User: The target is a pyridoxamine 5'-phosphate oxidase-related FMN-binding protein from Aquificota: MLNKNLMKLLNDLTPAVFATVDGDKPYLAFVSWLIAKDQNTLRVALSKNSKSVENVKNNPNVAISVFGPEIAATIYGKAEIIKNSIEDIPFGVSVLEVKVENVVDNLFPGATVKGTIPFEHTGNVQKALELDDKVLKALRS

The starting antibody Fv, with heavy (HC) and light (LC) chains each numbered sequentially: VH: EVQLVESGGGLVQPGGSLRLSCAASGFTISLYKIHWVRQAPGKGLEWVGLINLQNGRIIYDPKFQDRATISADNSKNTAYLQMNSLRAEDTAVYYCARDPVLVIDYWGQGTLVTVSS VL: DIQMTQSPSSLSASVGDRVTITCRASRDISKFLNWYQQKPGKAPKVLIYYADTLHEGVPSRFSGSGSGTDYTLTISSLQPEDFATYYCLQDYRTPWTFGQGTKVEIK

Backbone model:
């Protein structure tokens, strides 16, 4: 069950590392379209053709490594594709729902995390932010 | 010591514009969200918008969207609110406030904007 | 937009009284509800976030509760320094919206 700090962090789009299983090997991907739907449920959006989505079809076990102010956590769970493609996004973005099974605190004594994974849009920034808004609406629906 | 200091308020004629500054010290604004909130004299608090400096998202209350611009200059550790087409009802104390994700935790002292002919 | 309705608009109470202020949201805000105290001529200060979490340094006589649409701030034993206006804020969905405020006057 997500604690209050993770609920506050994940109420809006949060960058994270999304781990899936490819046979017997871990596969990690950077994602920026992640929210918490409730204390037991995450939603993540990814290209429908991504390796992560393919991996989930074969093995639902996933992990999400997330960072924020004084937050470093790994969220374990099982993922399911709940929408194959978001209607307003023609190039195909899938929505996955992750049922949370366990949350691990990864902070260690003597250090802390200062914020989320930093990133910036480098192409057409306005179009990227408009896409983020469309995805966020789909994740919250 | 976390501090936010607003400036740029004052008397403005209707239809005019102002650019408010929010100078931060004791923390680096690029790691935070910065909100703008206003309070008309004797009235309650009203959220204007935010800038998330970690990812570049800017969100406005729709009632201000067409005449407000929120921005920041990380090299000066300062956020800005530009307000255009000012009206008498825009008379208020304007606050900036810091949000480290959990909650808006520190507010500036505010700067008064008076819109009067 | 999510509308926040605070009650009462004002109240008078004696030192030592238990004071209860309520905030109702127009839809479920899932505990994304914060409480602020504002003294005359000053900026607001956060008391409580996520409905029931006391912000660091806030006296334990302040507490919050609620879920869904209905939220409550309680001051268990009112002190002279608690004369202020109190606001709730929902931070569930933008635009963020405040309640209209509750003025607490000490007799």
């Amino acid at each position: 069950m997500l604690n209050k700090n993770l609920m506050k962090l994940l109420n809006d789009l949060t960058p994270a590392v999304f781990a899936t299983v490819d046979g017997d090997k871990p596969y990690l991907a950077f994602v920026s379209w992640l929210i918490a739907k409730d204390q037991n449920t995450l939603r993540v959006a990814l290209s429908k053709n991504s390796k992560s989505v393919e991996n989930v079809k074969n093995n639902p076990n996933v992990a999400i490594s997330v960072f924020g102010p004084e937050i470093a956590a790994t969220i374990y769970g099982k993922a399911e594709i709940i929408k194959n493609s978001i209607e307003d996004i023609p190039f195909g973005v899938s929505v996955l729902e992750v049922k949370v099974e366990n949350v691990v605190d990864n902070l260690f004594p003597g250090a802390t995390v200062k914020g989320t994974i930093p990133f910036e849009h480098t192409g057409n920034v306005q179009k990227a932010l408009e896409l983020d808004d469309k995805v966020l609406k789909a994740l919250r629906s | 010591e976390v501090q936010l200091v607003e400036s740029g308020g004052g008397l403005v004629q209707p239809g005019g514009s102002l650019r408010l500054s929010c100078a931060a010290s004791g923390f680096t604004i690029s790691l935070y969200k910065i909100h703008w909130v206003r309070q008309a004299p004797g009235k309650g608090l009203e959220w204007v918008g935010l800038i998330n400096l970690q990812n570049g998202r800017i969100i406005y209350d729709p009632k201000f969207q067409d005449r407000a611009t929120i921005s920041a200059d990380n090299s000066k550790n300062t956020a800005y609110l530009q307000m255009n087409s000012l009206r008498a009802e825009d008379t208020a104390v304007y606050y900036c406030a810091r949000d480290p994700v959990l909650v808006i935790d520190y507010w500036g002292q505010g700067t008064l904007v008076t819109v009067s002919s | 937009d999510i509308q926040m309705t605070q009650s009462p608009s004002s109240l008078s109470a004696s030192v030592g009284d238990r004071v209860t202020i309520t905030c109702r949201a127009s839809r479920d805000i899932s505990k994304f509800l914060n409480w602020y105290q504002q003294k005359p001529g000053k900026a607001p200060k956060v008391l409580i976030y996520y409905a029931d979490t006391l912000h660091e340094g806030v006296p334990s006589r302040f507490s919050g509760s609620g879920s869904g649409t209905d939220y409550t701030l309680t001051i268990s034993s009112l002190q002279p320094e608690d004369f202020a206006t109190y606001y709730c804020l929902q931070d569930y969905r933008t635009p963020w919206t405040f309640g209209q405020g509750t003025k607490v006057e000490i007799k």

Expert: All structures and outcomes here are a model's predictions, plausible but untested by experiment.

User: What does LC Y50M do?

Expert: Predicted binding is about the same, so the parent sequence stays. In CDR-L2, methionine keeps tyrosine's packing against target K4 and K8, and losing M7 appears to cost little.

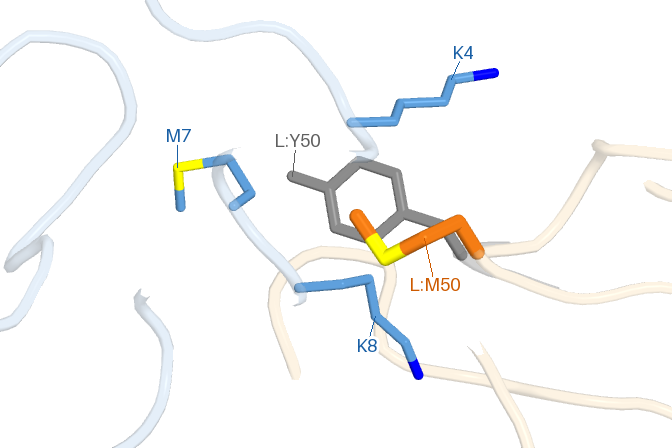
LC Y50M beside target K4, M7 and K8, with the old side chain gray, the new orange and the target blue. Each close-up shows one of several predicted models, with close polar atoms joined by dashes; the description keeps to bonds found in a majority of the models.

User: And HC P100V with LC Y50F, T53A and D91H?

Expert: Predicted binding is far weaker. The mutant cannot be placed reliably, so its contacts are unknown. It gives up the LC D91 salt bridge to target K8 and the LC T53 hydrogen bond to K4, and either loss could matter.

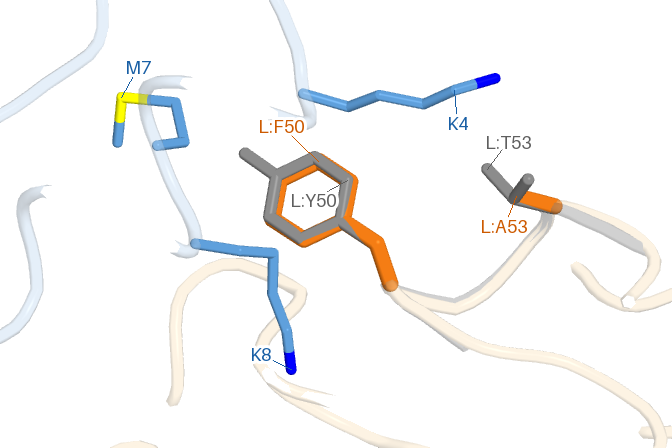
LC Y50F and T53A, overlaid on the parent pose, near target K4, M7 and K8.

User: What about LC Y92F?

Expert: Predicted binding is stronger, and this becomes the parent sequence. Both CDR-L3 residues hydrogen-bond to target N11 through the backbone, so the contacts don't explain why removing the hydroxyl helps.

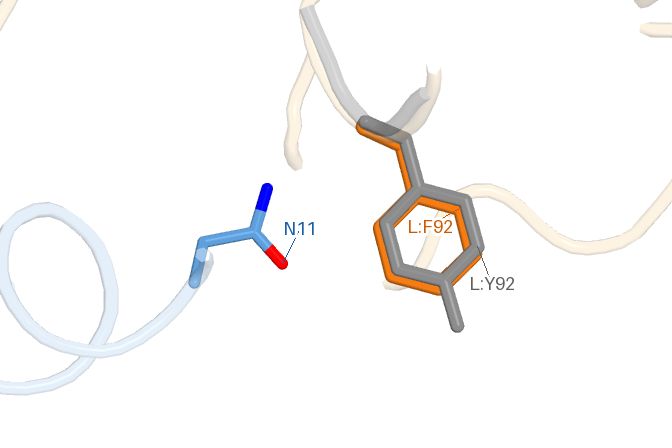
LC Y92F beside target N11.

User: Next, HC L31D and I58R with LC S30M and T94R?

Expert: Together they strengthen predicted binding and are carried forward. LC M30 gains packing against target D38. LC R94 takes over the salt bridge to target D12 from HC R57, despite nearing the target's positive R140, while HC R57 picks up target L129. HC 31 loses its contact with target K114, and HC 58 still has no lasting contact. The new light-chain contacts may explain the gain, but no substitution is isolated.

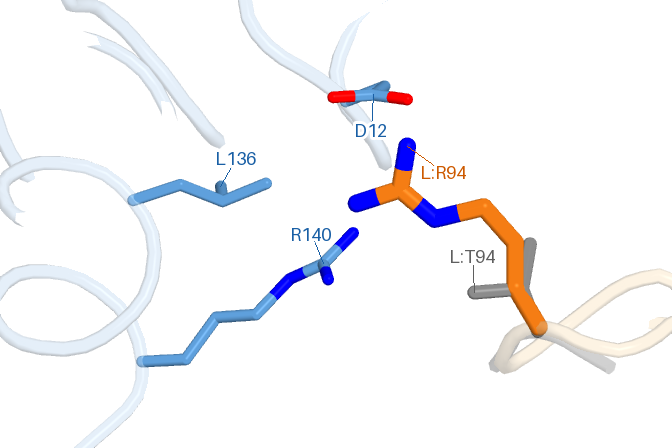
LC T94R with target D12, L136 and R140.

User: How do HC P100N, L102Y and V103L fare?

Expert: This CDR-H3 mutant has stronger predicted binding and becomes the parent sequence. HC Y102 trades leucine's packing on target K8 and L9 for P69 and I71, keeping the N5 contact and the backbone hydrogen bond to K8. It also hydrogen-bonds to the P69 backbone, which leucine's side chain cannot do. HC N100 and L103 only graze the target, so tyrosine is the likeliest contributor, though unproven.

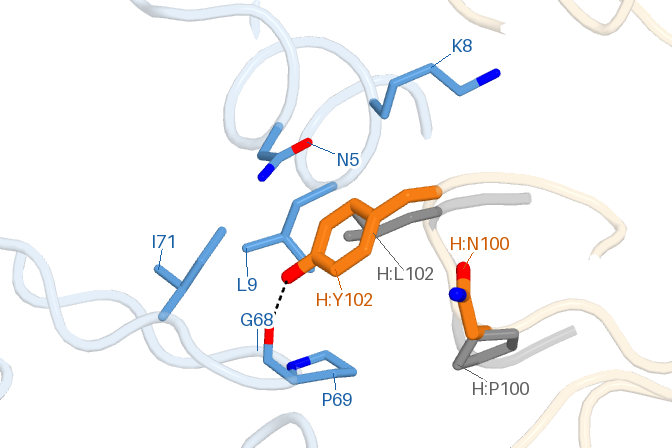
HC L102Y and P100N near target N5, K8, P69 and I71.

User: What about HC D31V with LC F92A and R94T?

Expert: Predicted binding weakens. Threonine cannot keep the LC R94 salt bridge to target D12, a plausible cause, and LC M30 loses target D38. LC A92 retains the backbone bond to target N11, while HC 31 stays out of steady contact.

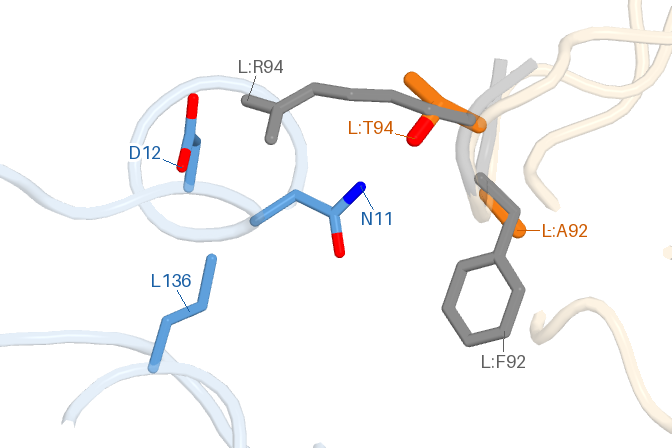
LC F92A and R94T with target N11, D12 and L136.

User: And HC Q54V?

Expert: Predicted binding is essentially unchanged, and glutamine stays. Valine in CDR-H2 loses the hydrogen bond to target T116 and merely brushes T116 and F119, suggesting that bond contributes little.

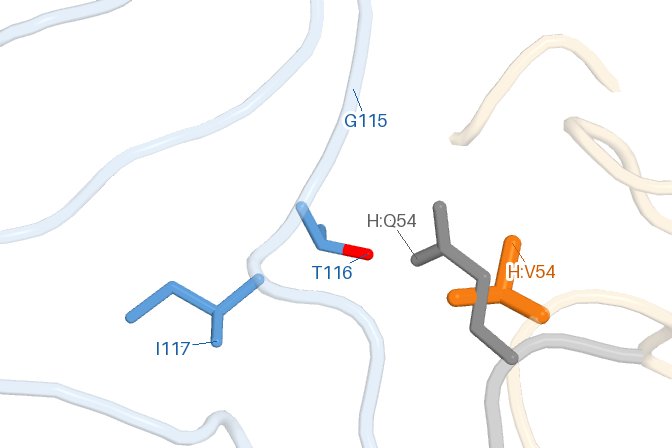
HC Q54V near target G115, T116 and I117.

User: What happens with LC F32W?

Expert: Predicted binding becomes much weaker. Both rings lie against target M7, K8 and N11, so the contacts offer no explanation. This CDR-L1 site may fit the bulkier indole poorly.

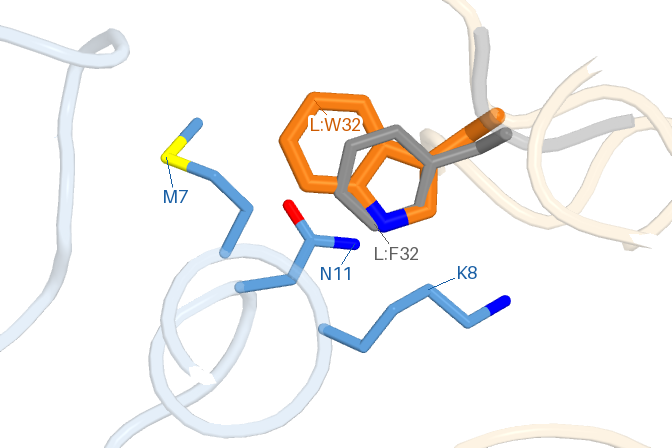
LC F32W against target M7, K8 and N11.

User: Then HC R57N and Y102H with LC N34D?

Expert: The result is far weaker predicted binding. Neutral HC N57 rests on target L129 without arginine's salt bridge to D133. HC H102 keeps the backbone bond to target K8, but packs against K8 and N11 instead of N5, P69 and I71. LC 34 loses a glancing contact with target K8. Both heavy-chain losses could contribute.

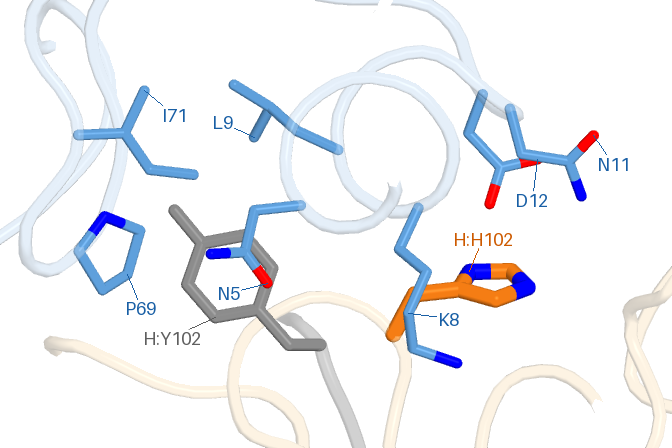
HC Y102H among target N5, K8, N11, P69 and I71.

User: How about HC V101P, Y102F and L103G with LC Y50N?

Expert: Predicted binding is much weaker, probably because packing thins at several positions. HC P101 loses target L9, and HC F102 retains only N5. LC N50 just skims target K4 and K8, while HC 103 remains marginal. Target K4 gains a salt bridge from LC D52 but loses packing from LC T53.

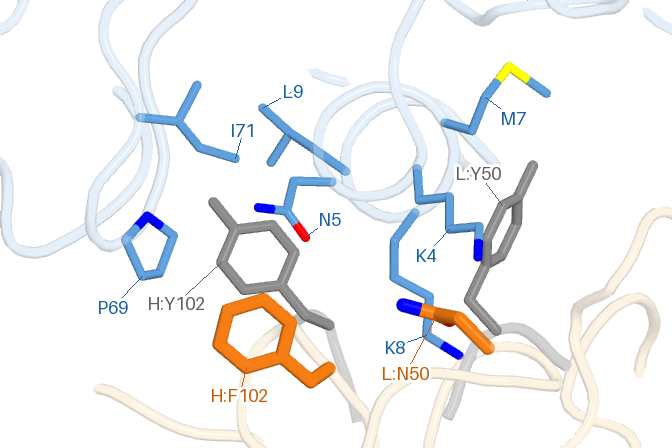
HC Y102F and LC Y50N near target K4, N5, M7, K8 and P69.

User: And HC Y102F and L103F with LC Y50Q and R93P?

Expert: This set also greatly weakens predicted binding. HC F102 still lies against target N5, P69 and I71 but loses the hydrogen bonds to K8 and P69, and HC F103 makes no lasting contact. LC Q50 exchanges packing on target M7 and K8 for hydrogen bonds to K4 and N5. LC P93 loses target N11 and R140, and LC F32 also loses N11. Gains elsewhere, including an LC D52 salt bridge to target K4, apparently cannot compensate.

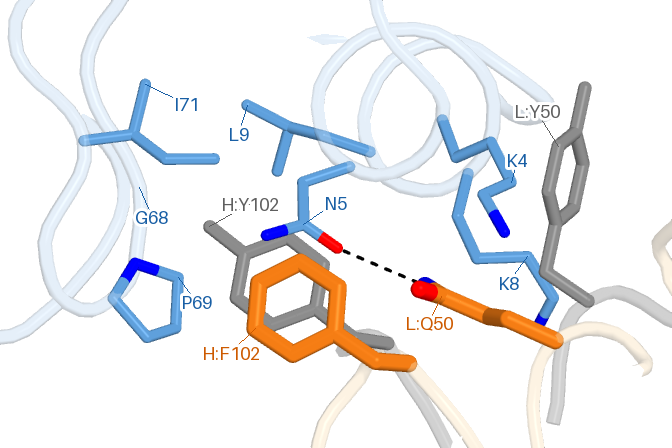
HC Y102F and LC Y50Q near target K4, N5, K8, P69 and I71.

User: What of HC Y102H with LC F32L and Y50H?

Expert: Predicted binding is far weaker, with no trustworthy pose. Replacing these aromatics with smaller side chains may reduce coverage of the target helix around K8, but their effects cannot be separated.

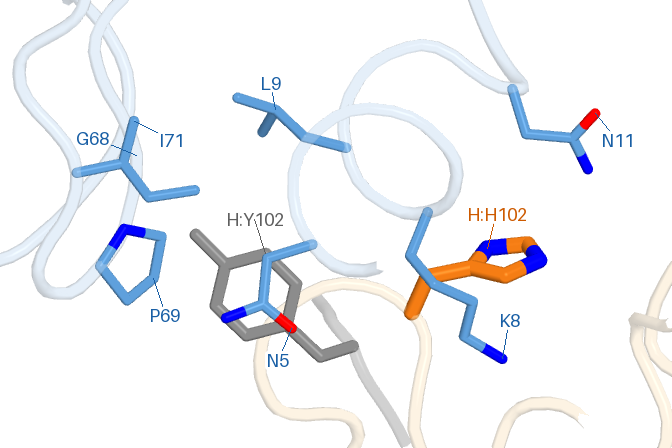
HC Y102H, overlaid on the parent pose, near target N5, K8, P69 and I71.

User: Next, HC D31G and Y102T with LC D91V and F92Y?

Expert: Much weaker binding is predicted, and the mutant's placement is uncertain. Threonine is probably too short to reach target P69 as HC Y102 does, and valine cannot replace the charge pairing of LC D91 with target K8.

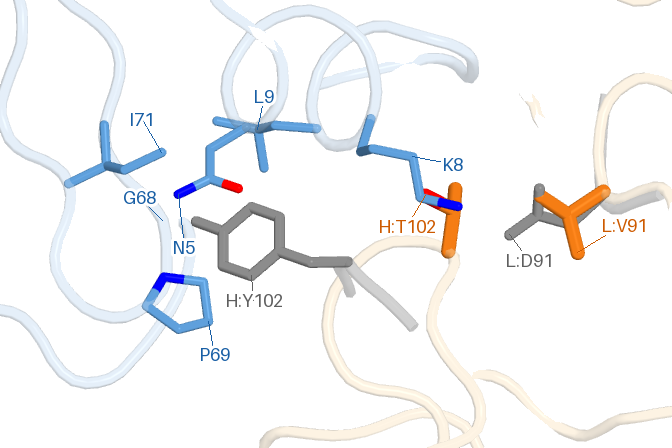
HC Y102T and LC D91V, overlaid on the parent pose, near target N5, K8, P69 and I71.

User: What does HC Y102W do?

Expert: It weakens predicted binding. Tryptophan contacts target N5, K8 and I71 but loses both the packing and the hydrogen bond at P69, suggesting that tyrosine's shape and hydroxyl suit this loop. The HC Q54 bond to target T116 also disappears.

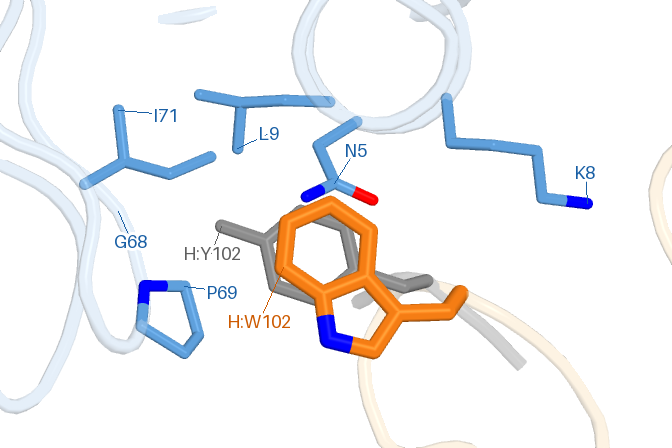
HC Y102W among target N5, K8, P69 and I71.

User: Which design is best overall?

Expert: The parent sequence carrying HC L31D, I58R, P100N, L102Y and V103L with LC S30M, Y92F and T94R, whose predicted binding is far stronger than at the start: VH: EVQLVESGGGLVQPGGSLRLSCAASGFTISDYKIHWVRQAPGKGLEWVGLINLQNGRRIYDPKFQDRATISADNSKNTAYLQMNSLRAEDTAVYYCARDNVYLIDYWGQGTLVTVSS VL: DIQMTQSPSSLSASVGDRVTITCRASRDIMKFLNWYQQKPGKAPKVLIYYADTLHEGVPSRFSGSGSGTDYTLTISSLQPEDFATYYCLQDFRRPWTFGQGTKVEIK

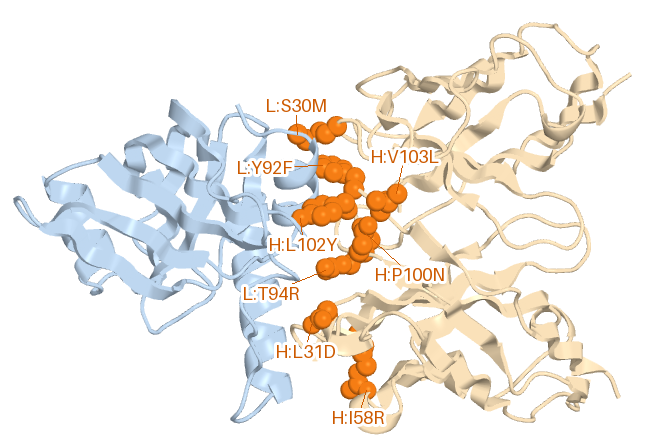
The final complex, with the target pale blue, the binder pale orange and substituted side chains as orange spheres.

User: What does this target want from a binder?

Expert: The predictions favor packing around target K4, M7 and K8, using phenylalanine at LC 32 and tyrosine or methionine at LC 50. They favor tyrosine at HC 102, reaching the target's P69 backbone, alongside hydrophobic HC V101 on L9 and P69. The best design also pairs opposite charges: LC D91 with target K8, LC R94 with D12, and HC R57 with D133. LC F92 and R93 hydrogen-bond to target N11, while HC 54 tolerates valine.

The predictions argue against tryptophan at LC 32 or HC 102. They also disfavor removing those salt bridges or shrinking the interface aromatics together, though that evidence comes from combined substitutions.